# Nanobody mutations against ribosomal protein uS15

The target is the bacterial small ribosomal subunit protein uS15.

Target sequence: MVMTAAQKSQVIEEHKKHEGDTGSPEVQVALLTARIEYLTGHFKTHTKDYHSRTGLLKLVGQRRKLLNYLKKVDVQRYRDLIAKLGIRK

Starting nanobody, numbered sequentially rather than by an antibody scheme: QVQLVETGGGLVQTGGSLRLSCKASGRDFFSLNMGWFRQAPGKERDFVAKIGRVGGFTTYADSVKGRFTISRDNASNMVYLLMNNLKPEDTAVYYCAASRYENFDPGEVESYDYWGQGTQVTVSS

Predicted structure:
């Protein structure tokens, strides 16, 4: 894990639904997206790293599960979130 | 629709520094993945640096790592490339690029939807 405490706090601040929110689907998806972006850049410079590629695919899957959950409970929140983060439907 | 305009290019001596700027116009700058590419005469466009929209993560080509710094200012819709310790091989036209959707190949030209017209950087011996 390579996200610093400061980077994590910034992501939480940008996506929290209310003061103190560290666990909403929006925050969780945003944190996964930040980790995915890190690994995507890391993978660019370490193309033979099997573990980094496997880790990326796992995170993408975990994020898709959260997005599917959010879509079921509140489609407008889902649409707003994927637009904000640039995630394809 | 996004329009990108690069500024800050010019002539500089080996070992010098230069800061390139890219102004993005259009909606939702905060959601764009931003990158810099460069093209030397007779060469293909090469990846230089990328900065993501979430967490501000950066990726650099090996040839510029430690010398160049990409940054963004979402309030002003600006992306910057601070280039230190410039070498003659850094001579190129530098292009700002943007992607609206997440991509897993940030070093590939095809991953970017929008491009600026470029700004010339020339590093003399």
């Amino acid at each position: 894990m390579v996200m610093t405490a400061a980077q994590k706090s910034q992501v939480i601040e940008e996506h929290k639904k209310h003061e103190g929110d560290t666990g909403s689907p929006e925050v969780q998806v945003a944190l996964l997206t930040a980790r995915i972006e890190y690994l995507t850049g890391h993978f660019k410079t370490h193309t033979k790293d099997y573990h980094s590629r496997t880790g990326l695919l796992k995170l993408v899957g975990q994020r898709r599960k959260l997005l599917n959950y959010l879509k079921k409970v509140d489609v407008q929140r889902y649409r707003d979130l994927i637009a904000k983060l640039g995630i394809r439907k | 629709q996004v329009q990108l305009v690069e500024t800050g290019g010019g002539l500089v001596q080996t070992g010098g520094s230069l800061r390139l700027s890219c102004k993005a116009s259009g909606r939702d700058f905060f959601s764009l993945n931003m990158g810099w590419f460069r093209q030397a005469p007779g060469k293909e466009r090469d990846f230089v640096a990328k900065i993501g929209r979430v967490g501000g993560f950066t990726t650099y080509a090996d040839s510029v790592k430690g010398r160049f710094t990409i940054s963004r200012d979402n309030a002003s819709n600006m992306v910057y490339l601070l280039m230190n310790n410039l070498k003659p091989e850094d001579t190129a036209v530098y292009y700002c690029a943007a992607s609206r959707y997440e991509n897993f190949d940030p070093g590939e030209v095809e991953s970017y939807d929008y491009w600026g017209q470029g700004t010339q950087v020339t590093v003399s011996s």

Every structure and binding outcome here is a computer prediction, not a measurement.

## Design 1: F57H and R100Q

We begin with F57H in CDR2 and R100Q in CDR3, a pair predicted to be deleterious relative to the starting nanobody, our reference. The binder's F57 lies against target M3, Q7, A34 and Y38, while its R100 only grazes target G86. A smaller, more polar histidine may suit that largely nonpolar patch less well. But the variant has no reliable binding pose, and we cannot separate the two mutations.

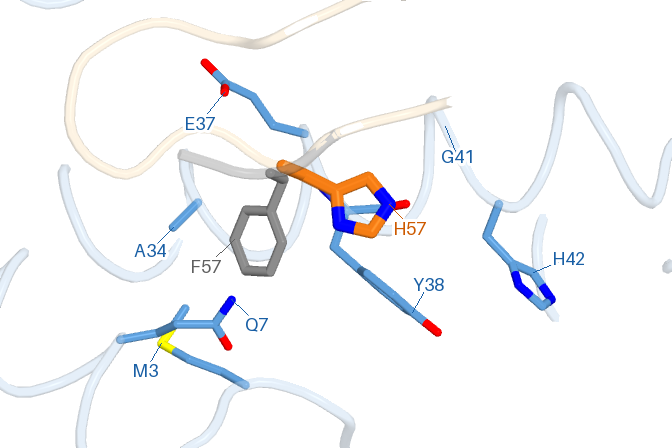
F57H laid onto the reference pose near target M3, Q7, A34 and Y38, with the old side chain gray, the new one orange and target residues blue. In every panel, a dashed line is a polar contact in that particular model; only those that persist from model to model count as bonds in the text.

## Design 2: G55K

Next comes G55K in CDR2, which the calculation disfavors. The glycine just brushes target Q7 and V11, and with lysine there the model cannot place the nanobody with confidence. A long, charged side chain may be a poor match for the surface around that valine. We keep the reference.

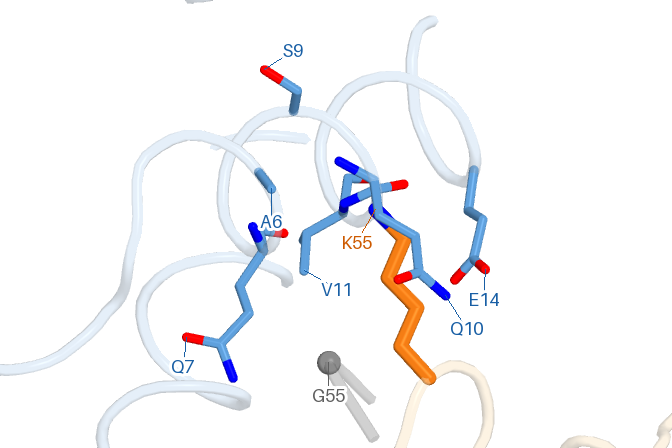
G55K laid onto the reference pose, beside target Q7, Q10, V11 and E14.

## Design 3: Y101Q

Y101Q, in CDR3, is expected to reduce affinity. In the reference, the tyrosine rests against target R88, and aromatic rings make good partners for arginine's flat, charged end. Glutamine is polar but has no ring, which may be why no dependable complex emerges.

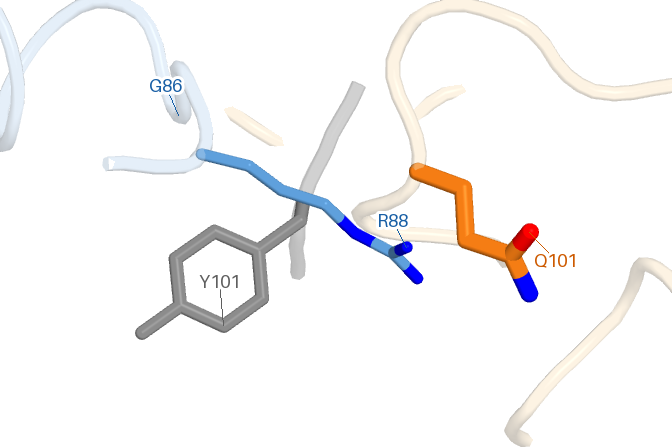
Y101Q, shown with target G86 and R88.

## Design 4: Y101L and G107V

Combining Y101L with G107V, both in CDR3, is predicted to be deleterious. Leucine offers target R88 a nonpolar side chain without an aromatic face. Valine adds bulk and restricts the backbone where the binder's glycine only skims target K44. The binding mode becomes uncertain, and either mutation could be responsible.

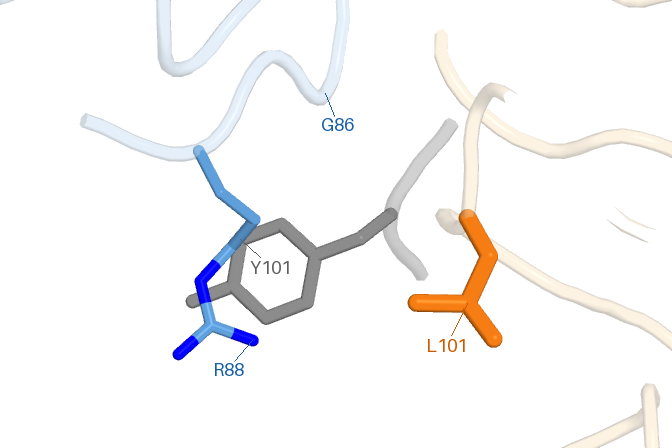
Y101L, shown with target G86 and R88.

## Design 5: F57M and E102G

The calculation disfavors F57M in CDR2 together with E102G in CDR3. Methionine keeps position 57 hydrophobic but gives up the ring beside target Y38. The binder's E102 forms a salt bridge with target R63 and a backbone-to-backbone hydrogen bond with target G86. Glycine cannot make that salt bridge and may loosen the loop. Both losses are plausible causes, though we have no trustworthy pose to inspect.

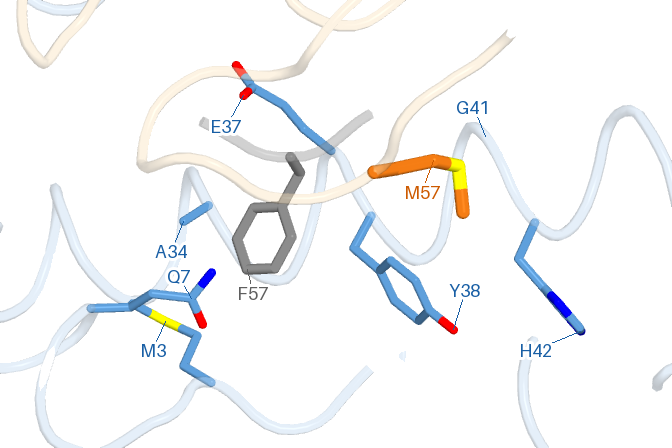
F57M among target M3, Q7, A34 and Y38.

## Design 6: Y101R

With Y101R, affinity is expected to fall. The mutation swaps the ring next to target R88 for another positive charge, and the model settles on no clear arrangement. Repulsion may contribute, but uncharged glutamine is disfavored too, so loss of the tyrosine is the simpler explanation.

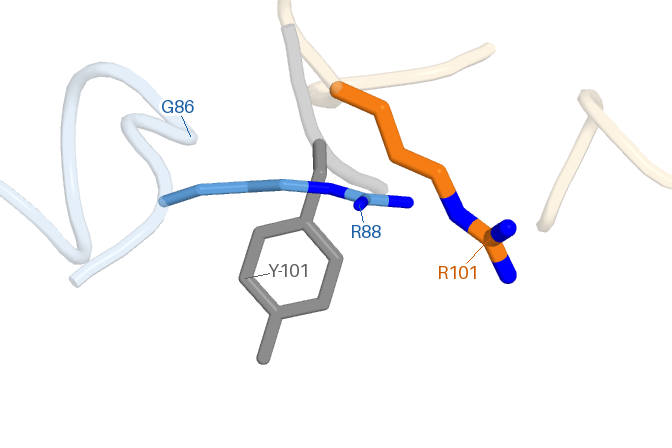
Y101R, shown with target G86 and R88.

## Design 7: R53N

R53N, in CDR2, is predicted to be beneficial. The arginine forms a salt bridge with target E37 and leans on both E37 and L85. Asparagine gives up those contacts, yet keeps the hydrogen bond from its own backbone to E37 and the one to the backbone of L85. Meanwhile, the binder's V54 gains contact with target L85, and its F104 with target I36.

So a salt bridge can be dispensable. Perhaps the shorter side chain lets the neighboring hydrophobic residues settle closer. This design becomes the reference.

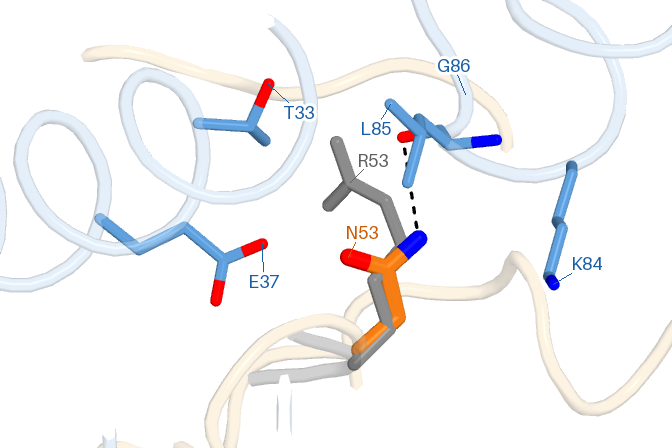
R53N, with target T33, E37 and L85 nearby.

## Design 8: V54H and E102Y

Pairing V54H with E102Y is strongly disfavored by the calculation. The binder's V54 nestles among target V11, T33, A34 and L85, with its backbone hydrogen-bonded to target E37. Histidine is larger and more polar, while tyrosine at 102 removes the charge that pairs with target R63. No convincing pose remains, and we cannot divide the blame.

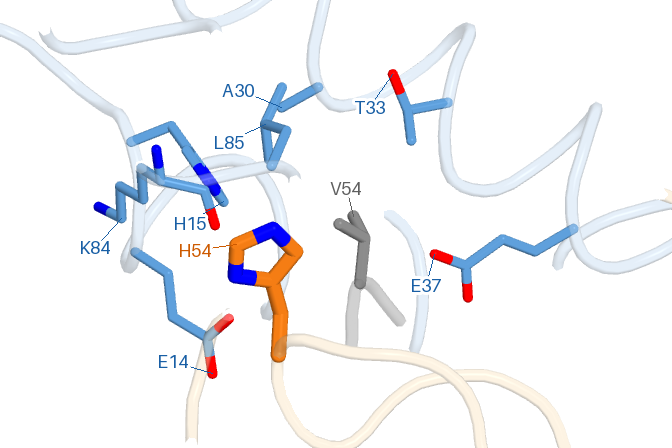
V54H laid onto the reference pose, near target T33, E37 and L85.

## Design 9: G52L and Y101F

G52L in CDR2 and Y101F in CDR3 are together expected to reduce affinity sharply. The binder's G52 makes only glancing contact with target E37, and leucine might crowd that hydrogen-bonding site. Phenylalanine keeps a ring for target R88 but drops the hydroxyl. The complex is poorly defined, and with both mutations present we cannot tell whether the hydroxyl matters.

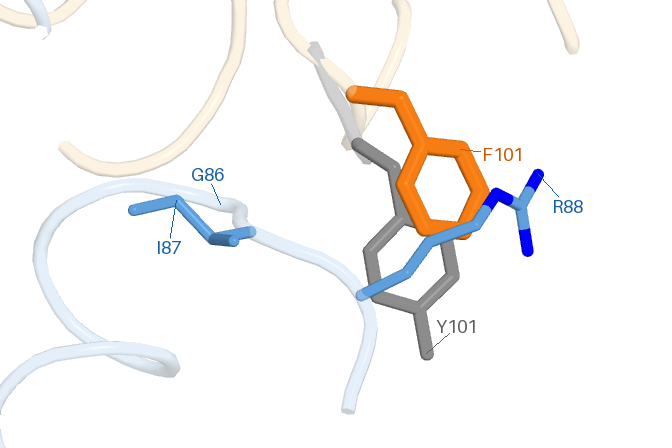
Y101F laid onto the reference pose, beside target G86, I87 and R88.

## Design 10: T59I and Y101S

For T59I in CDR2 with Y101S, the predicted effect is strongly deleterious. The binder's T59 sits against target G41 and K44, where isoleucine would add bulk and remove a hydroxyl. Serine takes away the ring that meets target R88. The model finds no secure placement. Earlier mutations at 101 make serine a suspect, but isoleucine is never tested alone.

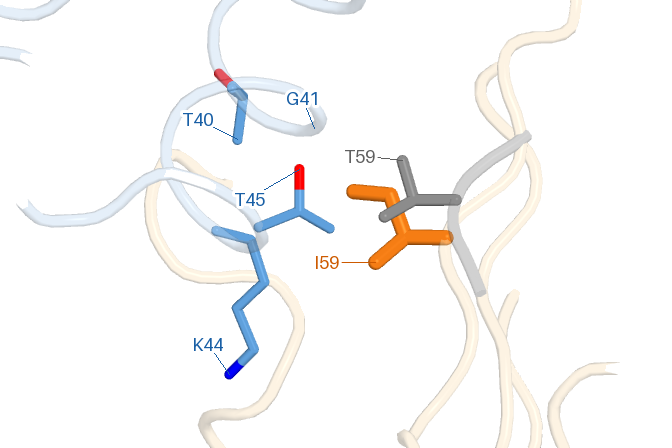
T59I, with target T40, G41, K44 and T45.

## Design 11: V54W

On its own, V54W is strongly disfavored by the calculation. Valine fits among target V11, T33, A34 and L85, whereas tryptophan yields no credible complex. Both are hydrophobic, so size is the likely problem, an explanation that also fits the design carrying histidine here.

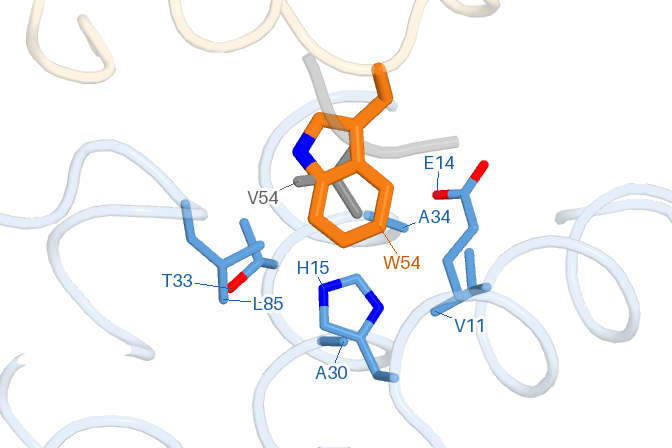
V54W among target V11, T33, A34 and L85.

## Design 12: Y101E

Y101E is expected to cause a large loss of affinity. Glutamate could in principle form a salt bridge with target R88, yet the model cannot dock this variant with any assurance. Neutral, positive and negative replacements are now all disfavored as single mutations, which suggests that the tyrosine's shape matters more than charge pairing.

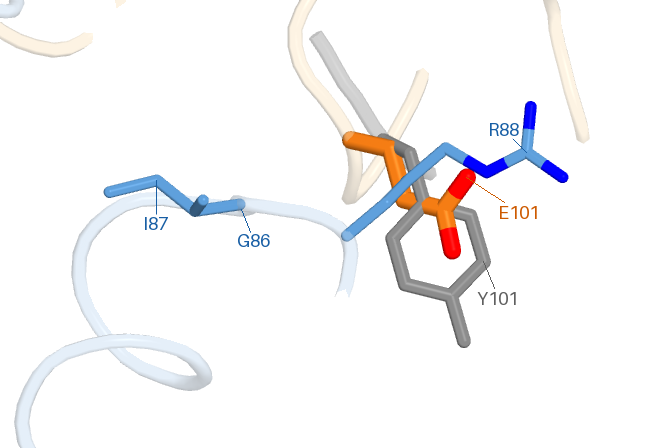
Y101E, shown with target G86, I87 and R88.

## Design 13: N53R and F57Y

Restoring arginine with N53R while adding F57Y is predicted to be deleterious. Here we do have a pose to read. The binder's R53 regains its salt bridge to target E37 and its contact with target L85, but also comes close to the like charge of target R63. The binder's Y57 hydrogen-bonds to target Q7 and stays against A34 and Y38, though it loses M3.

Design 7 already favors asparagine at 53, so the reversal could explain the result, and the tyrosine's own effect remains unclear. The R53N design stays the reference.

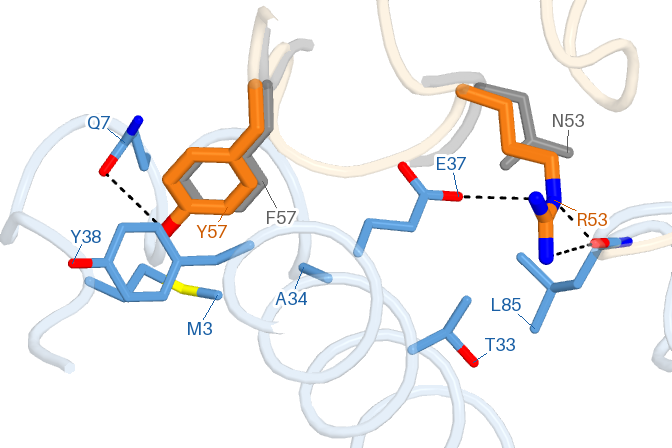
F57Y and N53R, with target M3, Q7, A34, E37, Y38 and L85.

## Design 14: F104D

Turning to F104D in CDR3, we find it disfavored by the calculation. In the reference, the phenylalanine covers target I36 and V60. Aspartate is short and charged, and is costly to bury against such nonpolar side chains. That mismatch probably explains why the model no longer gives a well-defined complex.

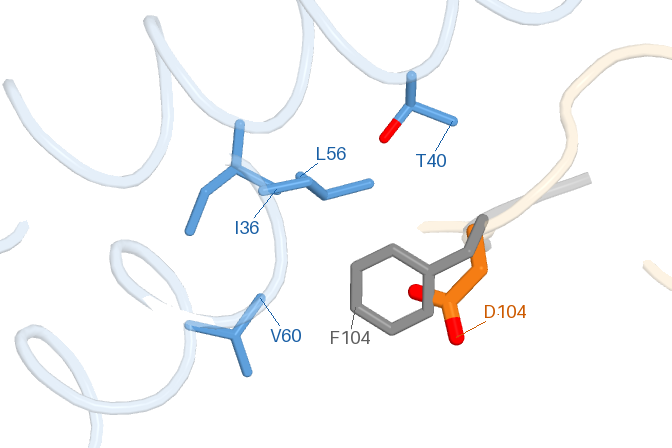
F104D, facing target I36, T40, L56 and V60.

## Design 15: G55L and P106W

G55L in CDR2 and P106W in CDR3 are together expected to enhance affinity. Where glycine only skirts target V11 and A34, leucine engages M3, Q7, V11 and A34. The backbones of binder L55 and G56 also gain hydrogen bonds to target E37. Given the result with lysine, this patch seems to prefer an uncharged, nonpolar side chain.

At 106, tryptophan keeps proline's contact with target T40, hydrogen-bonds to that residue's backbone and reaches target K44. There are losses too: the binder's framework F47 leaves K44, and its V54 leaves target V11 and L85. Both new side chains cover more of the target, but neither can take sole credit. We carry both into the new reference.

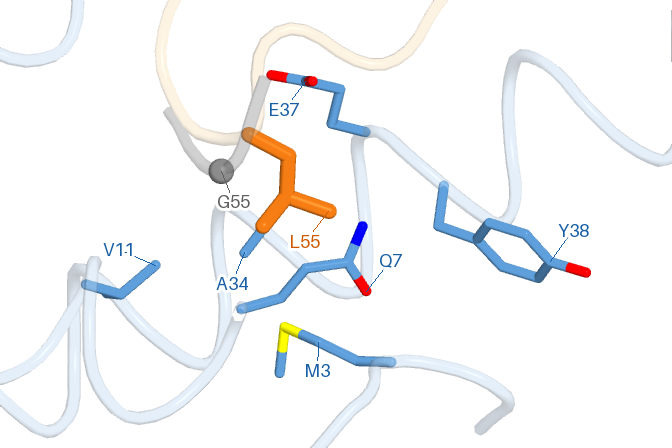
G55L, with target M3, Q7, V11, A34 and E37.

## Design 16: F30S

F30S, in CDR1, is predicted to be strongly beneficial. The phenylalanine lies against target K84, whereas serine makes no lasting contact with the target. Losing a contact does not explain such a gain. A small polar residue may suit this spot better or let the loops sit more comfortably, but that is conjecture. This design becomes the reference.

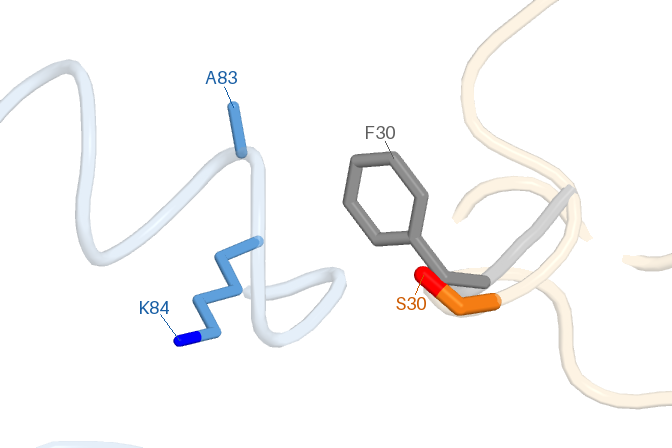
F30S, near target A83 and K84.

## Design 17: Y101E

In this new background, Y101E is strongly disfavored by the calculation. The tyrosine still rests on target R88 in the reference, and glutamate again leaves the binding mode unresolved. The gains elsewhere apparently do not make the tyrosine dispensable, so we keep it.

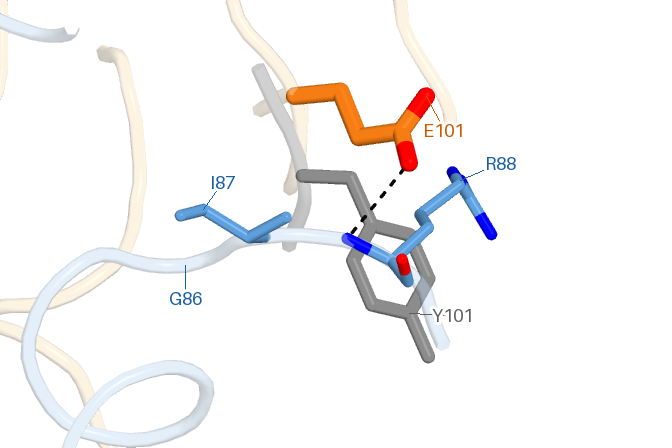
Y101E, shown with target G86, I87 and R88.

## The overall best design

Design 16 comes out best, carrying F30S, R53N, G55L and P106W. It has a confidently modelled interface and is expected to bind much more strongly than the starting nanobody.

Final sequence: QVQLVETGGGLVQTGGSLRLSCKASGRDFSSLNMGWFRQAPGKERDFVAKIGNVLGFTTYADSVKGRFTISRDNASNMVYLLMNNLKPEDTAVYYCAASRYENFDWGEVESYDYWGQGTQVTVSS

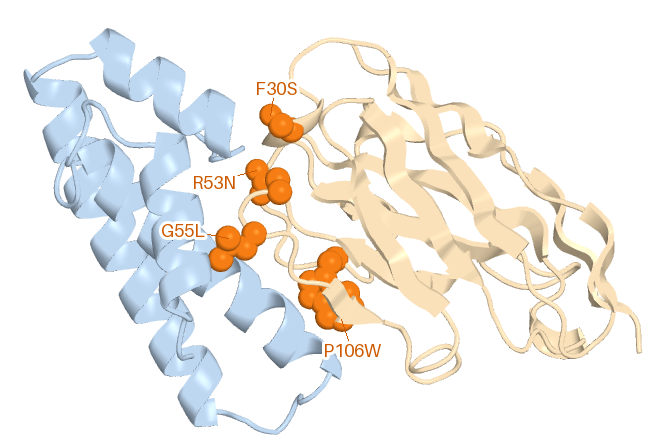
The whole final complex, with the target pale blue, the binder pale orange and the side chains that differ from the start as orange spheres.

## What this target wants from a binder

The predictions favor a CDR2 whose backbone, from N53 through F57, hydrogen-bonds to target E37. Around that anchor, they favor a short polar asparagine at 53, bonded to the backbone of target L85, and a compact valine at 54, against target T33 and A34. Leucine at 55 covers target M3, Q7, Q10, V11 and A34. The binder's F57 lies against target E37 and Y38, and its T59 against target G41, although neither is tested alone.

In CDR3, the predictions favor tyrosine at 101 against target R88, and a hydrophobic ring at 104 against target I36, T40, L56 and V60. Glutamate at 102 pairs with target R63 and hydrogen-bonds through its backbone to target G86. Tryptophan at 106 spans target T40, G41, K44 and T45. The evidence for 55, 102 and 106 rests largely on paired mutations. In CDR1, serine is strongly favored over phenylalanine at 30, despite making no steady contact.

What the calculation disfavors is bulk at 54, lysine at 55, aspartate at 104 and replacing the tyrosine at 101. A possible salt bridge is not reason enough to choose a residue: at both 53 and 101, the predictions prefer the uncharged side chain.